# Tuning a nanobody against a WbuC family cupin

The surface this nanobody covers consists of a helix near the target's C-terminus, the proline-rich loop leading into it, and neighbouring loops that supply a glycine and an arginine. The target is a WbuC family cupin fold metalloprotein from an Acidobacteriota bacterium, and the sequence shown may be one domain of it.

Target sequence: MQERKIQTITKATLDALLEEARQLPRLRAIQRLHDDDWEHAHRMLNALVPGTYVRPHRHQDKYKGEGFMLLRGRLAVLIFDEAGALNQSASCVLSQADGCFGMDISPGVWHSLVALEASVIYEVKGQPAGGYVQDSDKDFAPWSPPEGDVAATDFVKQLETMAQQQVKSEK

Starting nanobody (VHH, 117 residues): QVQLAESGGGLVQPGGSLRLSCSASGGSAVIRIMGWYRQAPGKQRELVASIGMFDDGKTNYADSVKGRFTISRDNVEKRVYLEMNNLKPEDTAVYYCNARSLLAEYWGQGTQVTVSS

In silico complex, binder last:
Amino acid sequence: MQERKIQTITKATLDALLEEARQLPRLRAIQRLHDDDWEHAHRMLNALVPGTYVRPHRHQDKYKGEGFMLLRGRLAVLIFDEAGALNQSASCVLSQADGCFGMDISPGVWHSLVALEASVIYEVKGQPAGGYVQDSDKDFAPWSPPEGDVAATDFVKQLETMAQQQVKSEK
Amino acid sequence: QVQLAESGGGLVQPGGSLRLSCSASGGSAVIRIMGWYRQAPGKQRELVASIGMFDDGKTNYADSVKGRFTISRDNVEKRVYLEMNNLKPEDTAVYYCNARSLLAEYWGQGTQVTVSS
Repeated sequence: MQERKIQTITKATLDALLEEARQLPRLRAIQRLHDDDWEHAHRMLNALVPGTYVRPHRHQDKYKGEGFMLLRGRLAVLIFDEAGALNQSASCVLSQADGCFGMDISPGVWHSLVALEASVIYEVKGQPAGGYVQDSDKDFAPWSPPEGDVAATDFVKQLETMAQQQVKSEK
Repeated sequence: QVQLAESGGGLVQPGGSLRLSCSASGGSAVIRIMGWYRQAPGKQRELVASIGMFDDGKTNYADSVKGRFTISRDNVEKRVYLEMNNLKPEDTAVYYCNARSLLAEYWGQGTQVTVSS
């Protein structure tokens, strides 16, 4: 019998996770709120610091829709079509000040995240009936460099420029 | 500034084959997709084939060339190739190499392919 947990998300929670993210080479840190990979609803906090590389990707499993809410910061969600072109009308800059609080993304949609400021999201993802399989969790866009590739640093700068253009287009 | 250089065009009889080559050089832009477009006289430029430059390289083909043309790449040399087999008179066009970064699109000067008896 598993002990019941109540986990409160506070300013101190977000501050600590962002500090961890700043110390990591990826400039990201995840705090899992679920205990077991077999849970149907994975819940987590994801801290993203400017310069982090979230490789454009999609979740193919029809049960892996995902929703997230911005708790702090400013985060561009860039949506791409099957050809790798930006879908500007589907993309959004999340910011509490601007009144865009979160997104819900169906399985199969190509997307990337760009931190314009140090940001934290609360994220929920569905899991397939057979449970979580890390190796098949994401399809990465083949027009994007893998994390760690020599091109990744310059590619992130291009994503950041694209995110700034998204900011301007939403004014 | 990224520059694209094409080669391999020419005159060929119907049913013949050609191999086009394109190299990308210069500039600091990350090229994420390369491909080939063609334009026949009096017609609009149309996509022939494209390939993603990372991982296994996802390919896309125009319906009119599926099964006859094959796009491939050499990441070491930063080149893409178009193998054109079973060429038909309607394949006659100027073929342009195309490269895309997130922010910009680049074009070669084109190479003529003529399929005629």

Every structure and change in binding described here is computed, not measured. Residues are numbered sequentially along each chain, not by an antibody scheme.

In the starting model, the nanobody's CDR1 spans helix and loops: V30 rests on target A151, D154, F155 and Q158, while R32 and I33 lie against target W143. In CDR2, F54 follows the proline-rich loop, K58 touches target P142, and D55 forms a salt bridge with target R55. L102 and L103 of CDR3 cover the helix from Q158 to M162.

Each mutant is compared with the reference, meaning the best design so far. All substitutions are in the nanobody, and they come in pairs, which limits what can be assigned to either one.

## S101D/L103W

The S101D/L103W mutant is built from the starting design, and it is predicted to be by far the weaker binder. In the reference, CDR3 residue S101 grazes target Q158, and L103 lies on target Q158, T161 and M162. The mutant cannot be placed reliably on the target, so its contacts are unknown. A charge beside the helix or a bulky indole on top of it could be responsible. The starting design remains the reference.

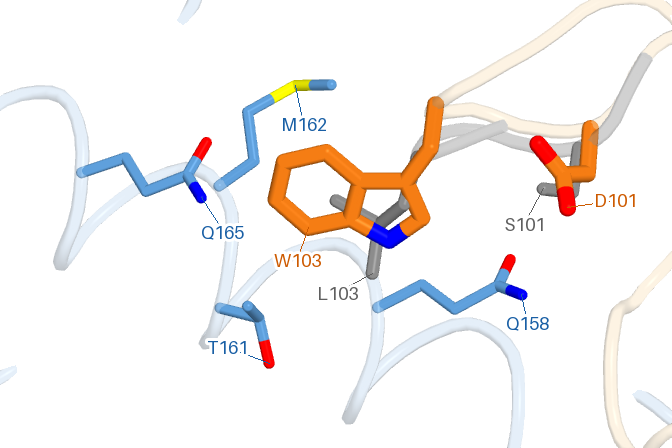
S101D/L103W near target Q158, T161, M162 and Q165, with old side chains in gray, new ones in orange and target residues in blue. Dashes in these pictures mark polar contacts in a single prediction; the text follows the consensus of the predictions, so the two can differ.

## F54Y/S101N

The computed affinity of F54Y/S101N is much lower than that of the reference. F54 in CDR2 makes a backbone-to-backbone hydrogen bond with target P142 and nestles against W143, S144, P145 and A151. Tyrosine adds only a hydroxyl, but that group needs room and a polar partner. Asparagine likewise enlarges position 101, beside target Q158. No dependable complex emerges to show which matters, and neither is kept.

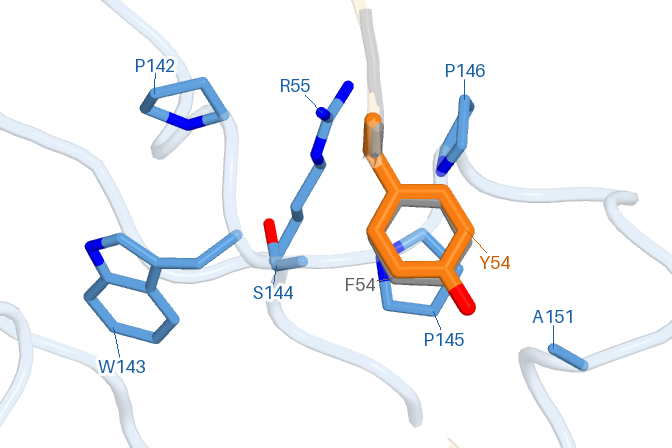
F54Y beside target R55, P142 to P146 and A151.

## R32D/D55Y

For R32D/D55Y, predicted binding is sharply down. R32 in CDR1 hydrogen-bonds to the backbone of target G84 and leans on W143, roles that a short, negative aspartate is poorly suited to fill. D55Y removes the charge that pairs with target R55. The model finds no convincing binding mode, plausibly because two anchors change at once, and the reference stands.

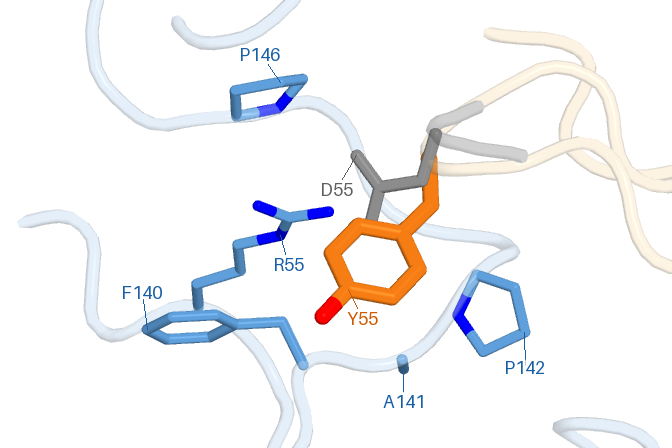
D55Y beside target R55, F140, A141, P142 and P146.

## S28T/R32I

When S28T/R32I is introduced into the reference, predicted binding improves. I32 gives up the arginine's hydrogen bond to target G84, but keeps the contact with W143 and adds F155. A branched hydrocarbon is a natural partner for these two aromatic rings. Nearby, nanobody I33 now meets target A83, and nanobody R100 hydrogen-bonds to the A83 backbone.

T28, at the edge of CDR1, only brushes target D154 and Q158, where serine brushed D154. The contacts therefore point toward position 32, although the pair does not prove it. Both substitutions are carried forward in the new reference.

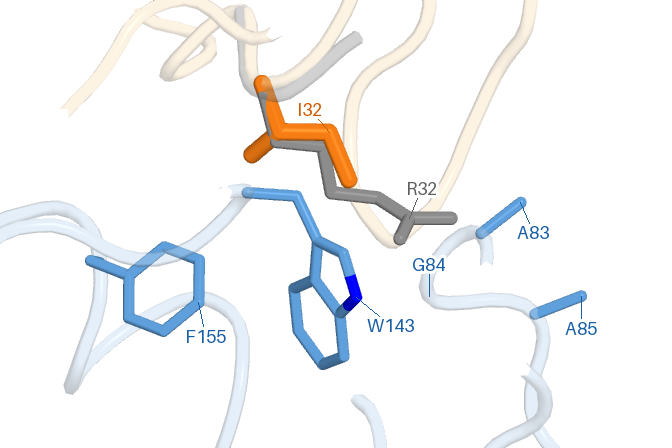
R32I among target A83, G84, A85, W143 and F155.

## F54S/R100G

F54S/R100G is expected to bind the target far less strongly than the reference. Serine strips away the ring that covers target W143 to P146 and A151. Glycine removes the CDR3 arginine that reaches the backbone of target A83, and may also loosen the loop. The mutant has no trustworthy modelled position, so these remain inferences, and it is set aside.

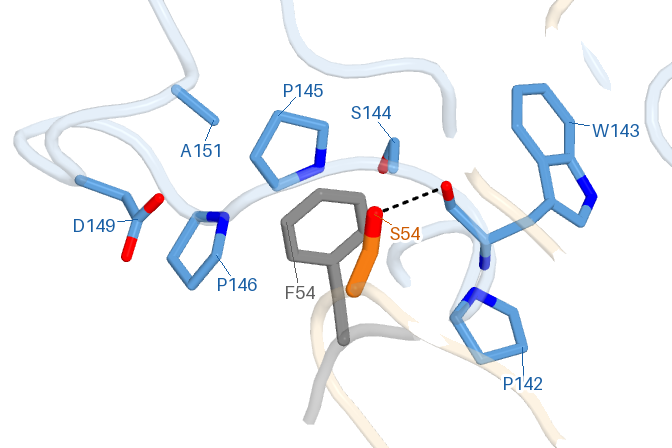
F54S beside target P142 to P146, D149 and A151.

## F54L/S101E

The F54L/S101E mutant is predicted to associate with the target much less readily than the reference. Leucine keeps position 54 hydrophobic, but lacks the flat face that suits prolines and tryptophan. Glutamate puts a long, charged side chain where S101 just reaches target Q158. Again the complex cannot be modelled with confidence. Either change could explain that, and neither is retained.

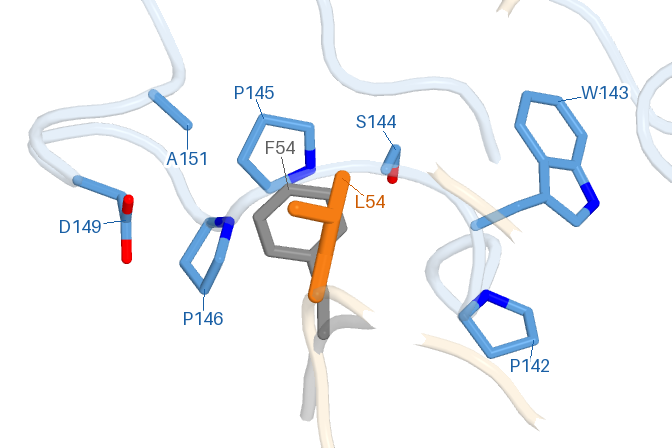
F54L beside target P142 to P146, D149 and A151.

## I33T/L103V

Built from the same reference, I33T/L103V is much the weaker binder in the prediction. I33 in CDR1 sits against target A83 and W143, whereas the smaller, more polar threonine only skims W143. L103 rests on target Q158 and T161, whereas the shorter valine makes only glancing contact with these and M162.

Two hydrogen bonds also disappear, from the nanobody's V30 backbone to target Q158 and from its R100 to target A83. Trimming side chains on both sides of the interface seems to loosen the whole fit. The reference is unchanged.

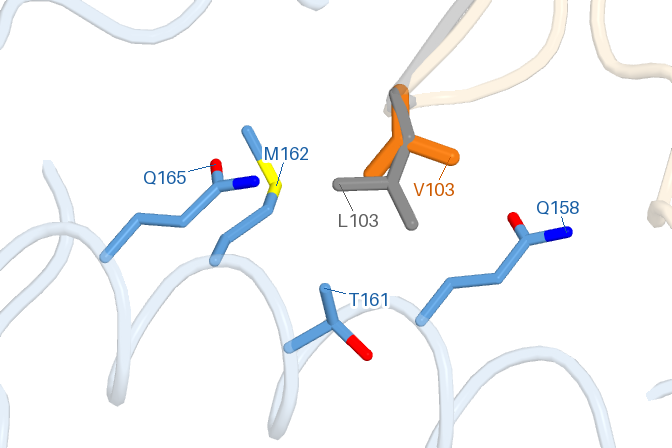
L103V beside target Q158, T161, M162 and Q165.

## T28H/I33D

The modelled affinity of T28H/I33D is lower than that of the reference. H28 grazes target D154 and Q158 just as threonine does. D33, however, makes no lasting contact where isoleucine touched target A83 and W143, and nanobody L102 loses its hold on target Q158. A carboxylate is a poor match for a methyl group and an indole face, making position 33 the likelier cause. The pair is dropped.

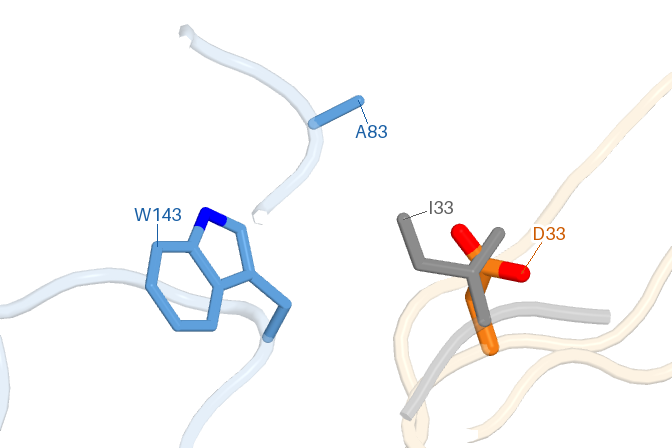
I33D beside target A83 and W143.

## T28S/A29S

For T28S/A29S, predicted binding is essentially flat. Both CDR1 positions stay peripheral: S28 brushes target D154, and S29 brushes Q158 as alanine did. The hydrogen bond between the nanobody's V30 backbone and target Q158 is lost at no evident cost. Because this mutant restores the original serine at 28, it suggests that R32I supplied most of the earlier gain. The reference keeps T28 and A29.

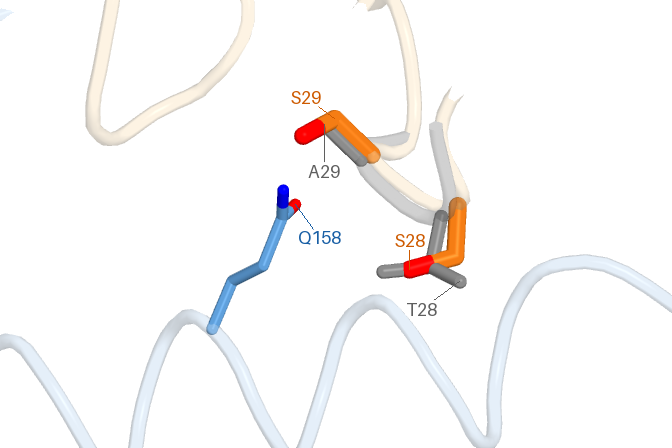
T28S/A29S beside target Q158.

## G52F/R100K

With G52F/R100K introduced, computed binding improves. G52 in CDR2 has no side chain and no stable contact with the target. Phenylalanine there settles onto target P142 and W143, giving the proline-rich loop a second aromatic partner alongside nanobody F54.

K100, meanwhile, loses the arginine's hydrogen bond to target A83 and makes no persistent contact of its own. The added nonpolar packing probably outweighs that loss, though neither substitution is tested alone. Both enter the new reference.

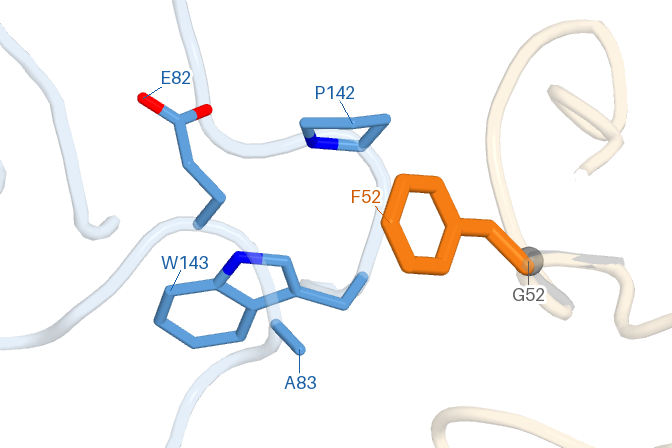
G52F beside target E82, A83, P142 and W143.

## F52Y/D55G

F52Y/D55G is predicted to bind less strongly than the new reference. Y52 retains the packing on target P142 and W143 and adds a hydrogen bond to the E82 backbone, while nanobody L102 gains contact with target G84. G55, however, gives up the salt bridge to target R55 and merely grazes P142. The missing charge pair appears to cost more than the new contacts return. Tyrosine may be acceptable by itself, but neither change is kept.

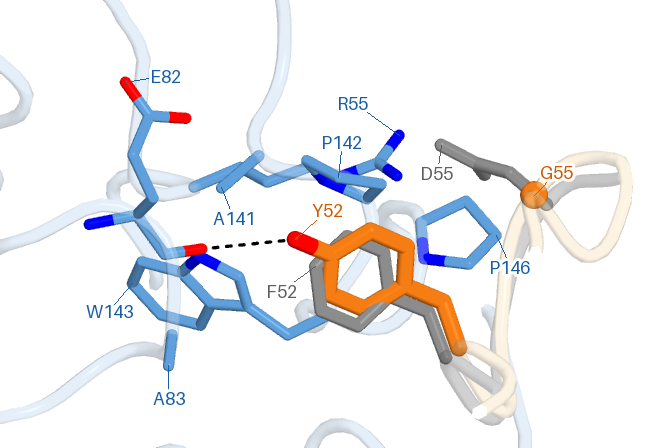
F52Y/D55G among target R55, E82, A83, A141, P142, W143 and P146.

## D55S/L103W

In the calculation, D55S/L103W associates far less readily than the reference. S55 still hydrogen-bonds to target R55 and rests on P142, but a neutral hydroxyl offers less attraction than a carboxylate. W103 covers target Q158 and T161, the same residues as leucine, so its bulk brings no new partner. These modest contact changes do not fully explain so large a drop. The reference stays.

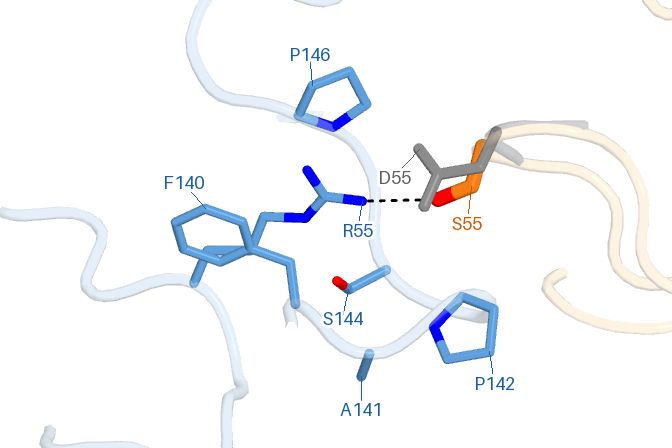
D55S beside target R55, F140, A141, P142, S144 and P146.

## F54T/L102K

Made from the same reference, F54T/L102K is expected to be a far weaker binder. L102 in CDR3 fits among target W143, F155, Q158, L159 and M162, a largely nonpolar patch where a lysine charge would be costly to bury. Threonine also removes the ring at 54 from the proline-rich loop. No reliable arrangement is found for the complex, and the mutant is discarded with both explanations open.

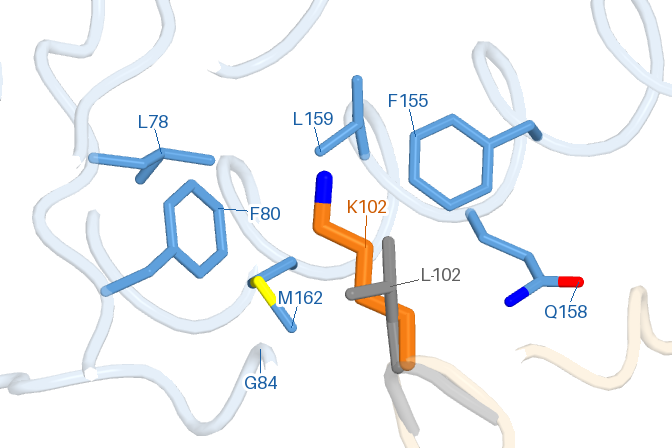
L102K, laid onto the earlier design's pose, among target L78, F80, G84, F155, Q158, L159 and M162.

## F54H/D55G

The predicted affinity of F54H/D55G is lower than that of the reference. H54 stays on target W143, S144 and P145 but no longer reaches A151. Unlike the other replacements at 54, it appears in a mutant that keeps a defined binding mode, perhaps because a compact, flat ring best mimics phenylalanine. G55 again trades the salt bridge with target R55 for a light touch on P142, so histidine's own cost is unclear. Neither is adopted.

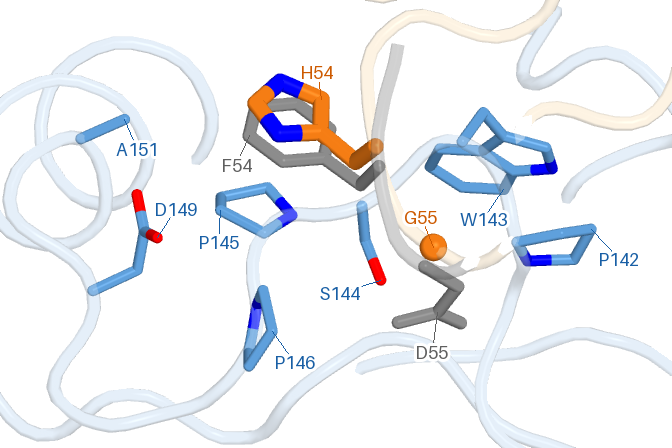
F54H/D55G beside target P142 to P146, D149 and A151.

## A29L/S101T

For A29L/S101T, modelled binding is about level with the reference. Leucine at CDR1 position 29 turns a glancing contact with target Q158 into real packing, without apparent benefit, perhaps because this polar rim offers little hydrophobic surface to bury. T101 grazes target Q158 as serine does. The reference is retained.

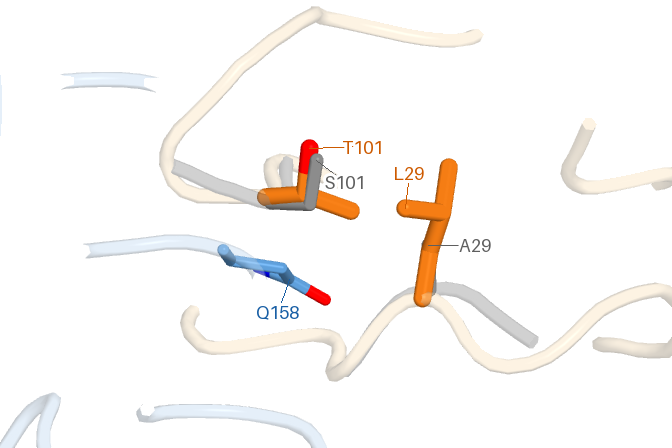
A29L/S101T beside target Q158.

## The resulting design

The best design overall carries S28T/R32I/G52F/R100K. It is predicted to bind far better than the starting nanobody, and its interface is modelled with confidence.

Final sequence: QVQLAESGGGLVQPGGSLRLSCSASGGTAVIIIMGWYRQAPGKQRELVASIFMFDDGKTNYADSVKGRFTISRDNVEKRVYLEMNNLKPEDTAVYYCNAKSLLAEYWGQGTQVTVSS

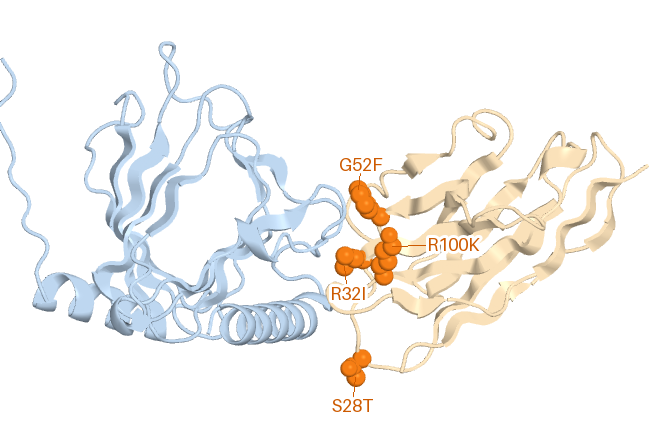
The final complex, with the target in pale blue, the nanobody in pale orange and side chains that differ from the start as orange spheres.

## What this target wants from a binder

The predictions favor nonpolar coverage of target W143 and its surroundings. Nanobody I32 spans W143 and F155, I33 covers A83, and the rings of F52 and F54 lie along the proline-rich loop. On the helix, they favor medium-sized aliphatic side chains: V30 against A151, D154, F155 and Q158, L102 in the hydrophobic patch, and L103 on Q158 and T161. They also favor aspartate at 55, opposite target R55, since every mutant lacking it fares worse.

Nanobody positions 28 and 29 appear tolerant, and the hydrogen bonds from R32 and R100 seem expendable when packing grows. Position 101 accommodates serine or threonine, whereas aspartate, asparagine and glutamate occur only in mutants with large predicted losses. With the caution that all substitutions are paired, the predictions argue against replacing F54, putting charge at 32, 33 or 102, making 33 smaller and more polar, or exchanging L103 for a shorter or much bulkier residue.